The target is ribosomal RNA large subunit methyltransferase H from an Acidobacteriota bacterium.

Target sequence: MKLHLVWIGKTKERNCAALIADYQQRLARFTTIETSELKEPSPVRDEKRLVEREGERILAAVERDDFIVLLDERGRHFSSPALAEWIGARQQASVKRLAFIIGGFAGVSEAVKERAQLTWSLSQLTLPHELARVILAEQLYRAYTLLAGLPYHKS

Starting minibinder: MEKVTIEELKKNPDFRSTYEWLHRRKEEMGLSEEWLRKAIQALANSYNEAYELMRRGLIGGRPIRWY

Structure prediction before any mutation:
Amino acid sequence: MKLHLVWIGKTKERNCAALIADYQQRLARFTTIETSELKEPSPVRDEKRLVEREGERILAAVERDDFIVLLDERGRHFSSPALAEWIGARQQASVKRLAFIIGGFAGVSEAVKERAQLTWSLSQLTLPHELARVILAEQLYRAYTLLAGLPYHKS
Amino acid sequence: MEKVTIEELKKNPDFRSTYEWLHRRKEEMGLSEEWLRKAIQALANSYNEAYELMRRGLIGGRPIRWY
């Protein structure tokens, strides 16, 4: 099973970029991982049009057969052991690729929400977009260490 | 362009809540001190960038959105 991380815009903040790169490199020891930092649409005043254009780019970046996980504050919460168990179940179900989507500053389009098969909440708090990327990468790495029985998560 | 210090940023309730959450997450998840320092600096840099964009009128004063 492969991983695909998808979000709008390059990671510009140097500490976030360093942390994300480190976790991606660590994750690559367990599975094939790809990251798509999709180009931001031209600025528009109409936030709804911006979200729709971002949604088009997101949907173009995923495959028809991808299992889509949308990051959203209203989504399901996971403990680290529960997330690891959930990922293991997707591997057992022969899922080829998990795609994790973080939308832009204005959220995601209805088309992206409808395509999503699971909605996951990283925190009840407002997180800056690039920190959410760090938290996603860290949680995925932690889940893979739990599946492999490696010492990272301390339960 | 003057950056707002972390001490001044802590006066913002949203920043302070996330700042405190990062400390709790570091402890609960067994993350390193280096991880925490990077995450806090990233949080501060994100707020300073948002304030700069608001001052230039590029984001219209809207708050940082949750993901």

Nothing here has been assayed; every structure and every effect on binding is a model's prediction.

A42K/R65M, placed in the starting design, shifts predicted binding sharply for the worse. In the start, our first baseline, binder Ala42 rests against target Glu13, and binder Arg65 lies against target Phe105 and hydrogen-bonds to its backbone. The mutant cannot be placed reliably on the target, so neither change can be singled out.

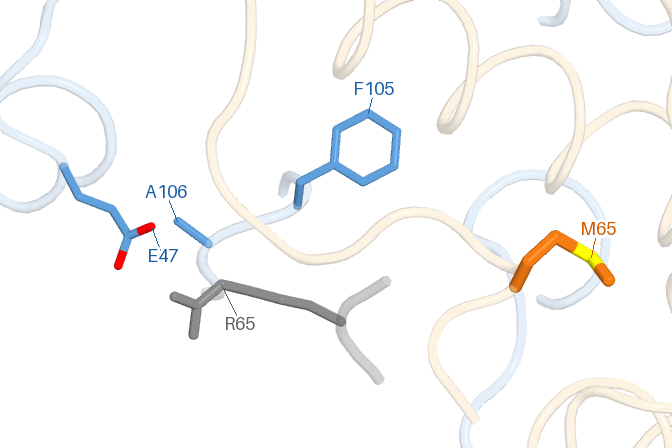
R65M overlaid on the earlier pose, with the old side chain gray, the new one orange, and target Glu47, Phe105 and Ala106 blue. Here and below, any dashes link polar atoms that lie close in one sampled model; the description keeps to bonds found in a majority of the models.

The W35L/K38Y/Q41Y mutant's engagement with the target is predicted to fade badly. Binder Trp35 ordinarily covers target Leu19, Tyr23 and Ile135, binder Lys38 lies along target Asn15 and Leu19, and binder Gln41 grazes that asparagine. With this face of the binder's third helix rewritten, no dependable complex emerges.

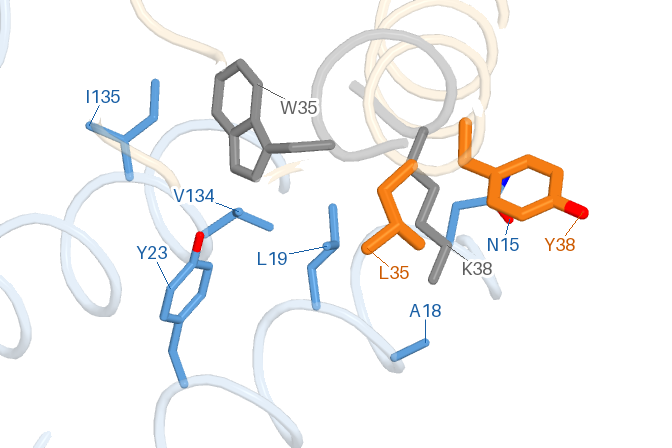
W35L/K38Y beside target Asn15, Leu19, Tyr23 and Ile135.

The Q41V/A42G/R62Q changes greatly hurt modelled binding. They remove the binder's Ala42 methyl from target Glu13 and its Arg62 salt bridge to target Glu47. Glycine may also loosen the helix, but without a trustworthy structure the cause stays open.

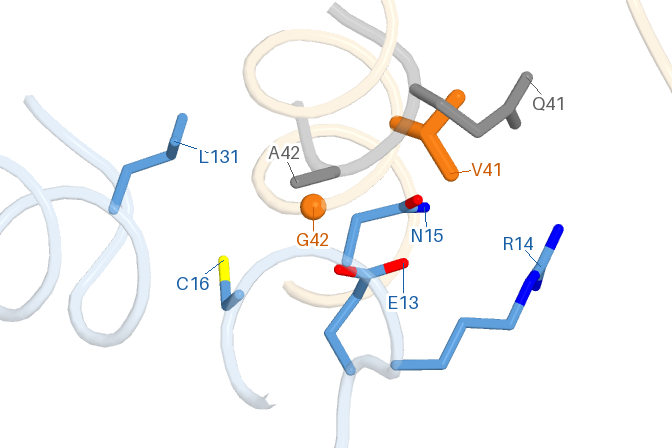
Q41V/A42G overlaid on the earlier pose, near target Glu13, Arg14, Asn15 and Leu131.

After W35V, the binder is expected to show a large loss in affinity. This change alone leaves it without a convincing docked position. Valine is hydrophobic, but presumably too short to span target Leu19, Tyr23 and Ile135 as the indole does.

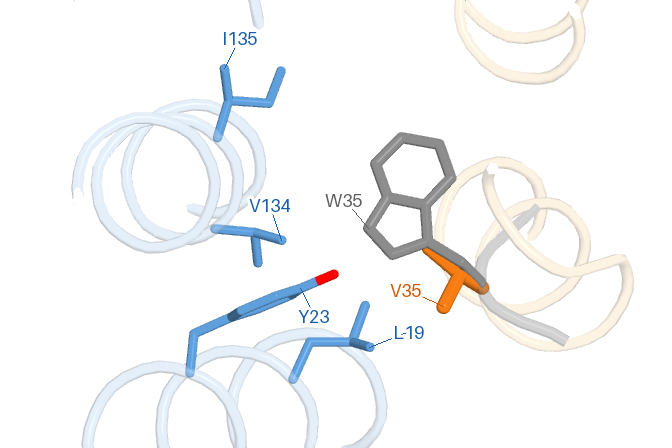
W35V facing target Leu19, Tyr23, Val134 and Ile135.

Versus the baseline, W21V/W35F/A42R is predicted to be much the weaker binder. Binder Trp21 normally sits against target Ser123, Leu125, Leu127 and Ile135. Shrinking both tryptophans probably sacrifices nonpolar contact, while arginine may crowd the alanine's site, though the mutant's placement is too uncertain to tell.

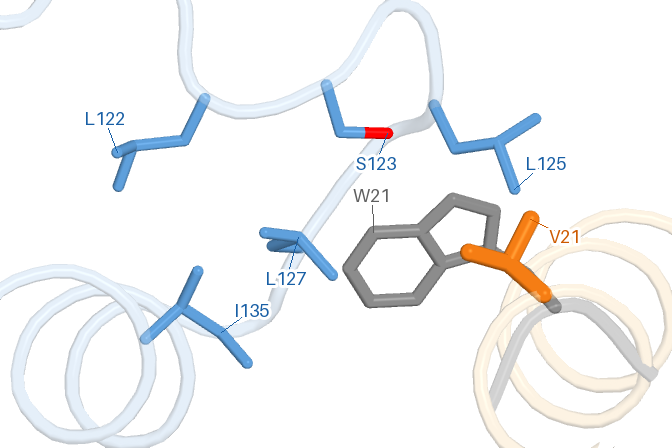
W21V overlaid on the earlier pose, by target Ser123, Leu125, Leu127 and Ile135.

Putting K38W into the baseline gives a strongly unfavorable shift in computed binding. The slender lysine fits along target Asn15 and Leu19, where a broad, rigid ring may not. That is an inference, since the mutant has no well-defined bound arrangement.

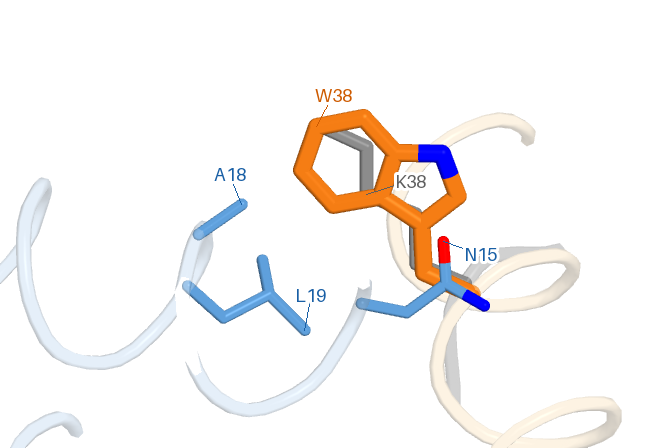
K38W next to target Asn15, Ala18 and Leu19.

The Q41E mutant's engagement with the target is predicted to intensify. Where glutamine only brushed target Asn15, glutamate settles against it and forms a salt bridge with target Arg14. The two side chains are nearly the same size, so charge is the likely reason. This becomes the baseline.

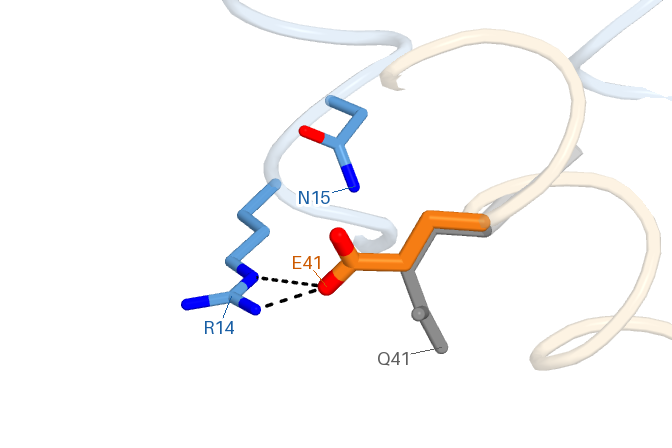
Q41E with target Arg14 and Asn15.

The L43A change hurts predicted binding. Leu43, on the binder's third helix, nestles against target Pro128 and Leu131, which alanine scarcely reaches, and binder Glu41 also slips off target Asn15. This hydrophobic patch appears to need more than a methyl group.

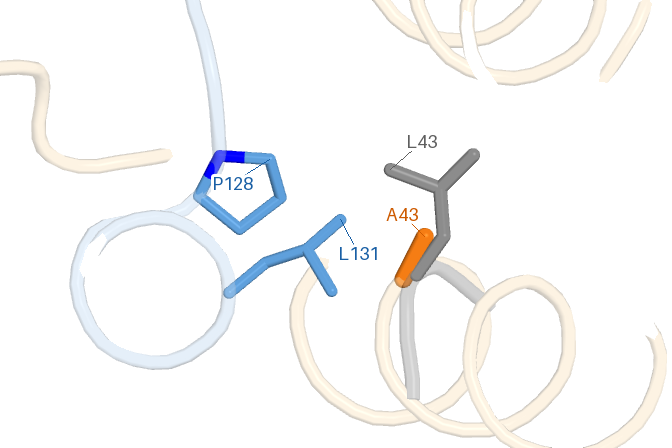
L43A opposite target Pro128 and Leu131.

After K38R/N45D/Y67Q, affinity is expected to fall far below the baseline's. Binder Asn45 had hydrogen-bonded to target Glu13, which aspartate could repel, and binder Tyr67 had laid its ring against target Leu71, Asp72 and Glu73. No credible complex is available to separate those effects from that of replacing binder Lys38.

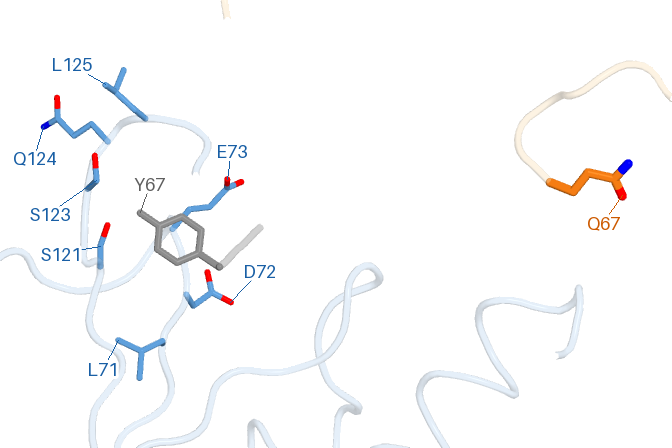
Y67Q overlaid on the earlier pose, near target Leu71, Asp72, Glu73 and Ser123.

Against the baseline, A42S is modelled as a far weaker binder. The alanine touches target Glu13, and adding just a hydroxyl leaves the docking unresolved. The site may be too snug, or burying a polar group there too costly.

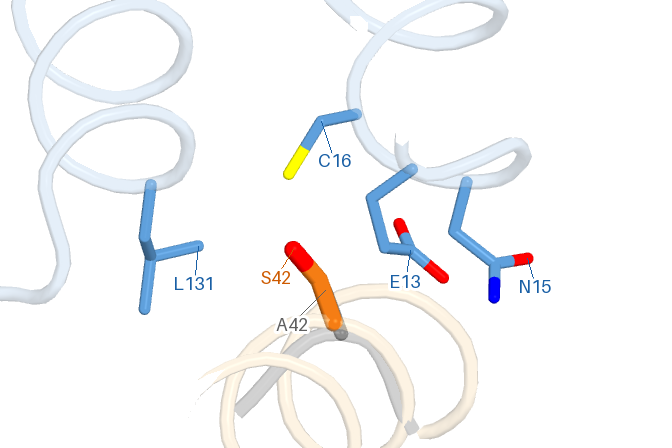
A42S overlaid on the earlier pose, among target Glu13, Asn15, Cys16 and Leu131.

S32T/E41Q/N45E, introduced into the baseline, shifts predicted binding steeply downward. Binder Gln41 hydrogen-bonds to target Asn15 but gives up the salt bridge to target Arg14, while binder Glu45 puts a negative charge beside target Glu13 in place of a hydrogen bond. Both look costly, even with binder Arg62 pairing with target Glu47. Binder position 32 loses only glancing contacts.

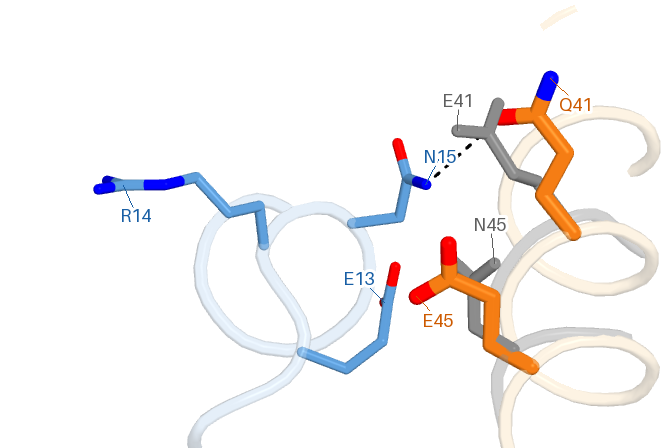
E41Q/N45E alongside target Glu13, Arg14 and Asn15.

With R25Y/W66Q, modelled engagement with the target strengthens. On the binder's second helix, Tyr25 stays against target Ile135 and trades a salt bridge with target Glu138 for hydrogen bonds to that residue and neighboring Gln139. In the binder's tail, Trp66 had covered target Phe105, Pro128 and His129; glutamine instead hydrogen-bonds to the target backbone at Gln124, Leu125 and Leu127. Either set of bonds could explain the gain, and both changes enter the baseline.

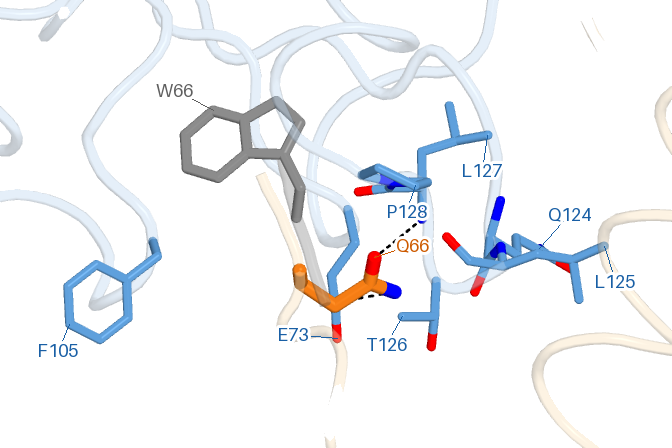
W66Q amid target Glu73, Phe105 and Gln124 through Pro128.

The K38L/S46Q/Q66K changes are roughly neutral for predicted binding. Binder Leu38 still lies along target Asn15 and Leu19, and binder Gln46 touches target Pro128 as serine did. Binder Lys66 exchanges the backbone hydrogen bonds for a salt bridge to target Glu73, while binder Glu41 loses its bridge to target Arg14. Gains and losses may cancel, and the baseline stands.

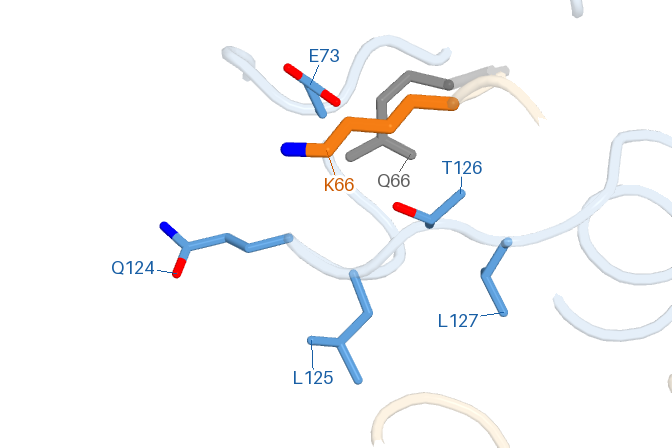
Q66K near target Glu73 and Gln124 through Leu127.

After W21F/Y25R/I64F, computed affinity is about level with the baseline's. Binder Phe21 keeps target Leu125 and Ile135 but no longer reaches target Ser123 or Leu127, the latter now met by binder Phe64. Binder Arg25 recovers the salt bridge to target Glu138 at the expense of the tyrosine's hydrogen bonds. Contact seems merely redistributed, and nothing is carried forward.

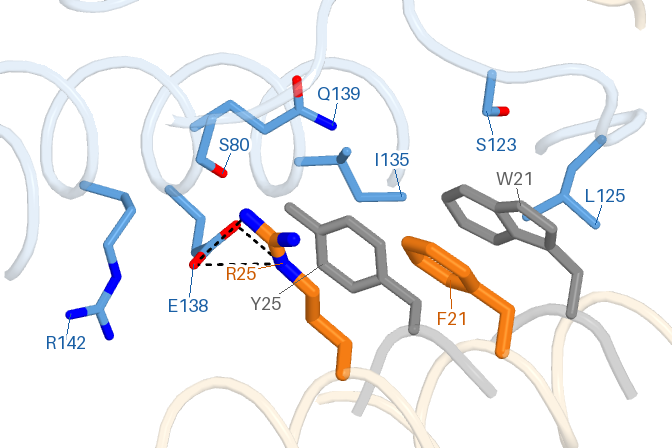
W21F/Y25R facing target Ser123, Leu125, Ile135, Glu138 and Gln139.

Versus the baseline, K38R is predicted to be about as good a binder. Arginine follows lysine along target Asn15 and Leu19 and adds a hydrogen bond to the former, without evident benefit. It is not kept, but its tolerance suggests that the trouble in K38R/N45D/Y67Q lay with one or both of the other changes.

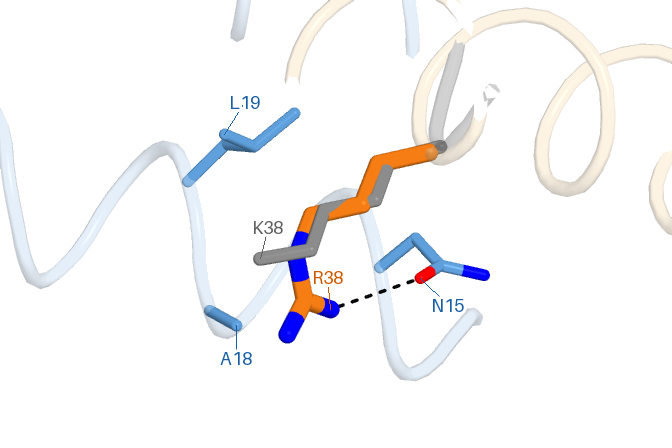
K38R beside target Asn15, Ala18 and Leu19.

In the baseline, L43F/R65K shifts modelled binding heavily for the worse. Binder Phe43 keeps target Pro128 but loses target Leu131, as does binder Ala42. Binder Lys65 lacks the arginine's salt bridge to target Glu47 and only skims target Phe105. Together with L43A, this hints that leucine's shape matters, although the lysine could account for the loss.

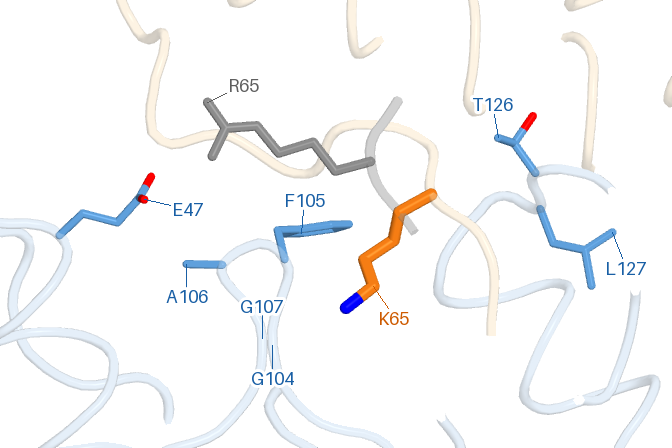
R65K with target Glu47, Phe105 and Thr126.

The L22H/L43D/Q66S mutant's engagement is expected to fade severely. No reliable complex results, but aspartate would bring a charge to the hydrophobic target Pro128 and Leu131, and serine is probably too short for the glutamine's backbone hydrogen bonds. Binder Leu22 hardly contacted the target, so the histidine's role is unclear.

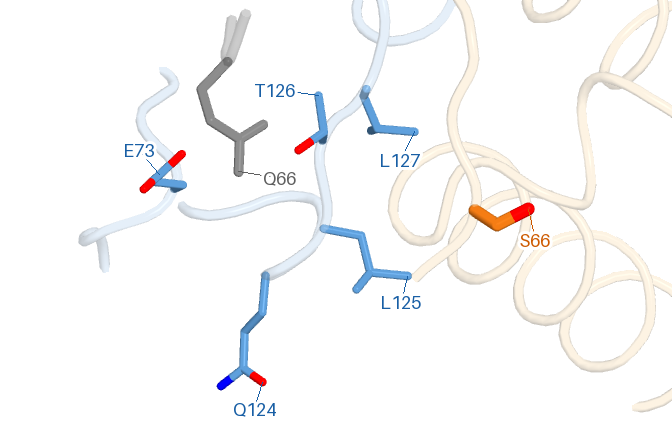
Q66S overlaid on the earlier pose, by target Glu73 and Gln124 through Leu127.

The M29R change is about neutral for computed binding. Like methionine, arginine lies against target Arg142 and hydrogen-bonds to it through the binder's backbone. It adds a salt bridge to target Glu138 and a hydrogen bond to target Ser80, perhaps offset by repulsion between the two arginines. Methionine stays.

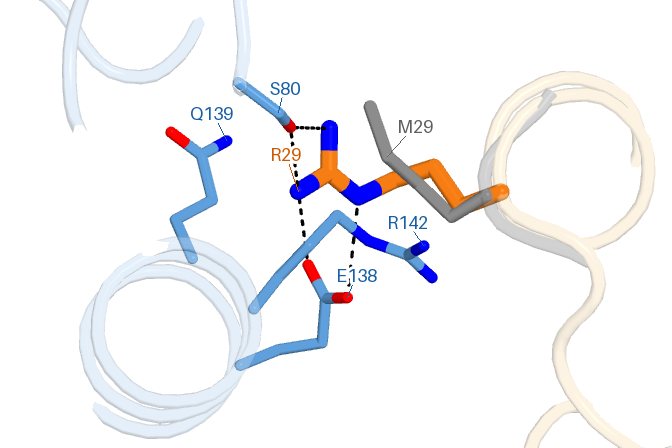
M29R among target Ser80, Glu138, Gln139 and Arg142.

After V4M/S46L/Q66K, the binder is predicted to gain affinity over the baseline. Where serine met only target Pro128, binder Leu46 also reaches target Glu13, Glu130 and Leu131. Binder Lys66 lies along target Glu73, Leu125 and Thr126, keeping the backbone hydrogen bond to target Gln124, and binder position 4 still makes no lasting contact. The leucine's broader packing is the likeliest explanation, though no mutant isolates it. All three changes are kept.

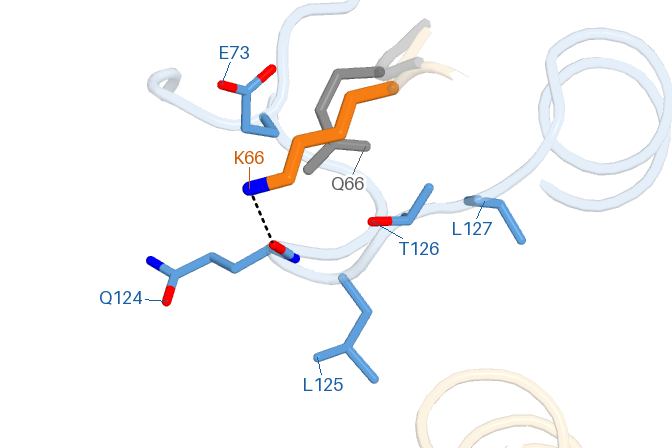
Q66K against target Glu73, Gln124, Leu125 and Thr126.

The best design overall carries V4M/R25Y/Q41E/S46L/W66K and is predicted to bind far better than the start, with a confidently modelled interface: MEKMTIEELKKNPDFRSTYEWLHRYKEEMGLSEEWLRKAIEALANLYNEAYELMRRGLIGGRPIRKY

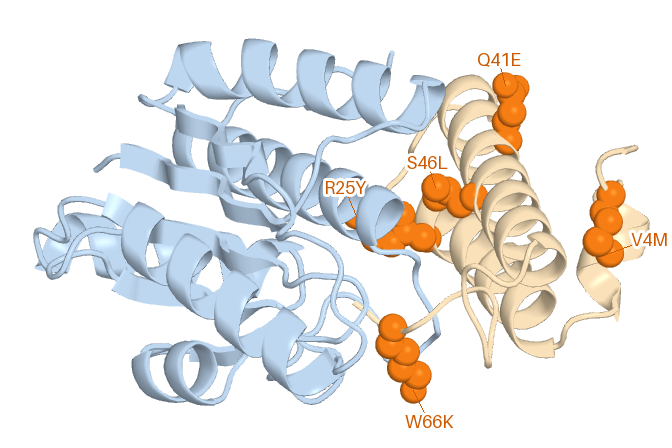
The final complex, with the target pale blue, the binder pale orange, and side chains that differ from the start as orange spheres.

For this target, the predictions favor a well-fitted hydrophobic center. Around target Ile135, that means tryptophan at binder position 35 and an aromatic at 21, where phenylalanine is tolerated alongside other changes. Around target Pro128 and Leu131, it means alanine at binder 42, leucine at 43 and probably leucine at 46. Avoid shrinking binder 35 or 43, or adding even a hydroxyl at 42.

At the edges, they favor matched polar groups: glutamate at binder 41 for target Arg14, and a neutral hydrogen-bonding residue, rather than an acid, at binder 45 beside target Glu13. Binder 38 accepts a flexible, nonaromatic chain but fares badly with tryptophan. Binder 25 suits a partner for target Glu138, with tyrosine in the best design and arginine also plausible.

In the binder's tail, where the evidence comes only from combined changes, the favored designs keep Arg65 for target Glu47 and Phe105. They also place a long polar side chain at binder 66 to reach the target backbone around Gln124, and retain binder Tyr67 against target Leu71 through Glu73.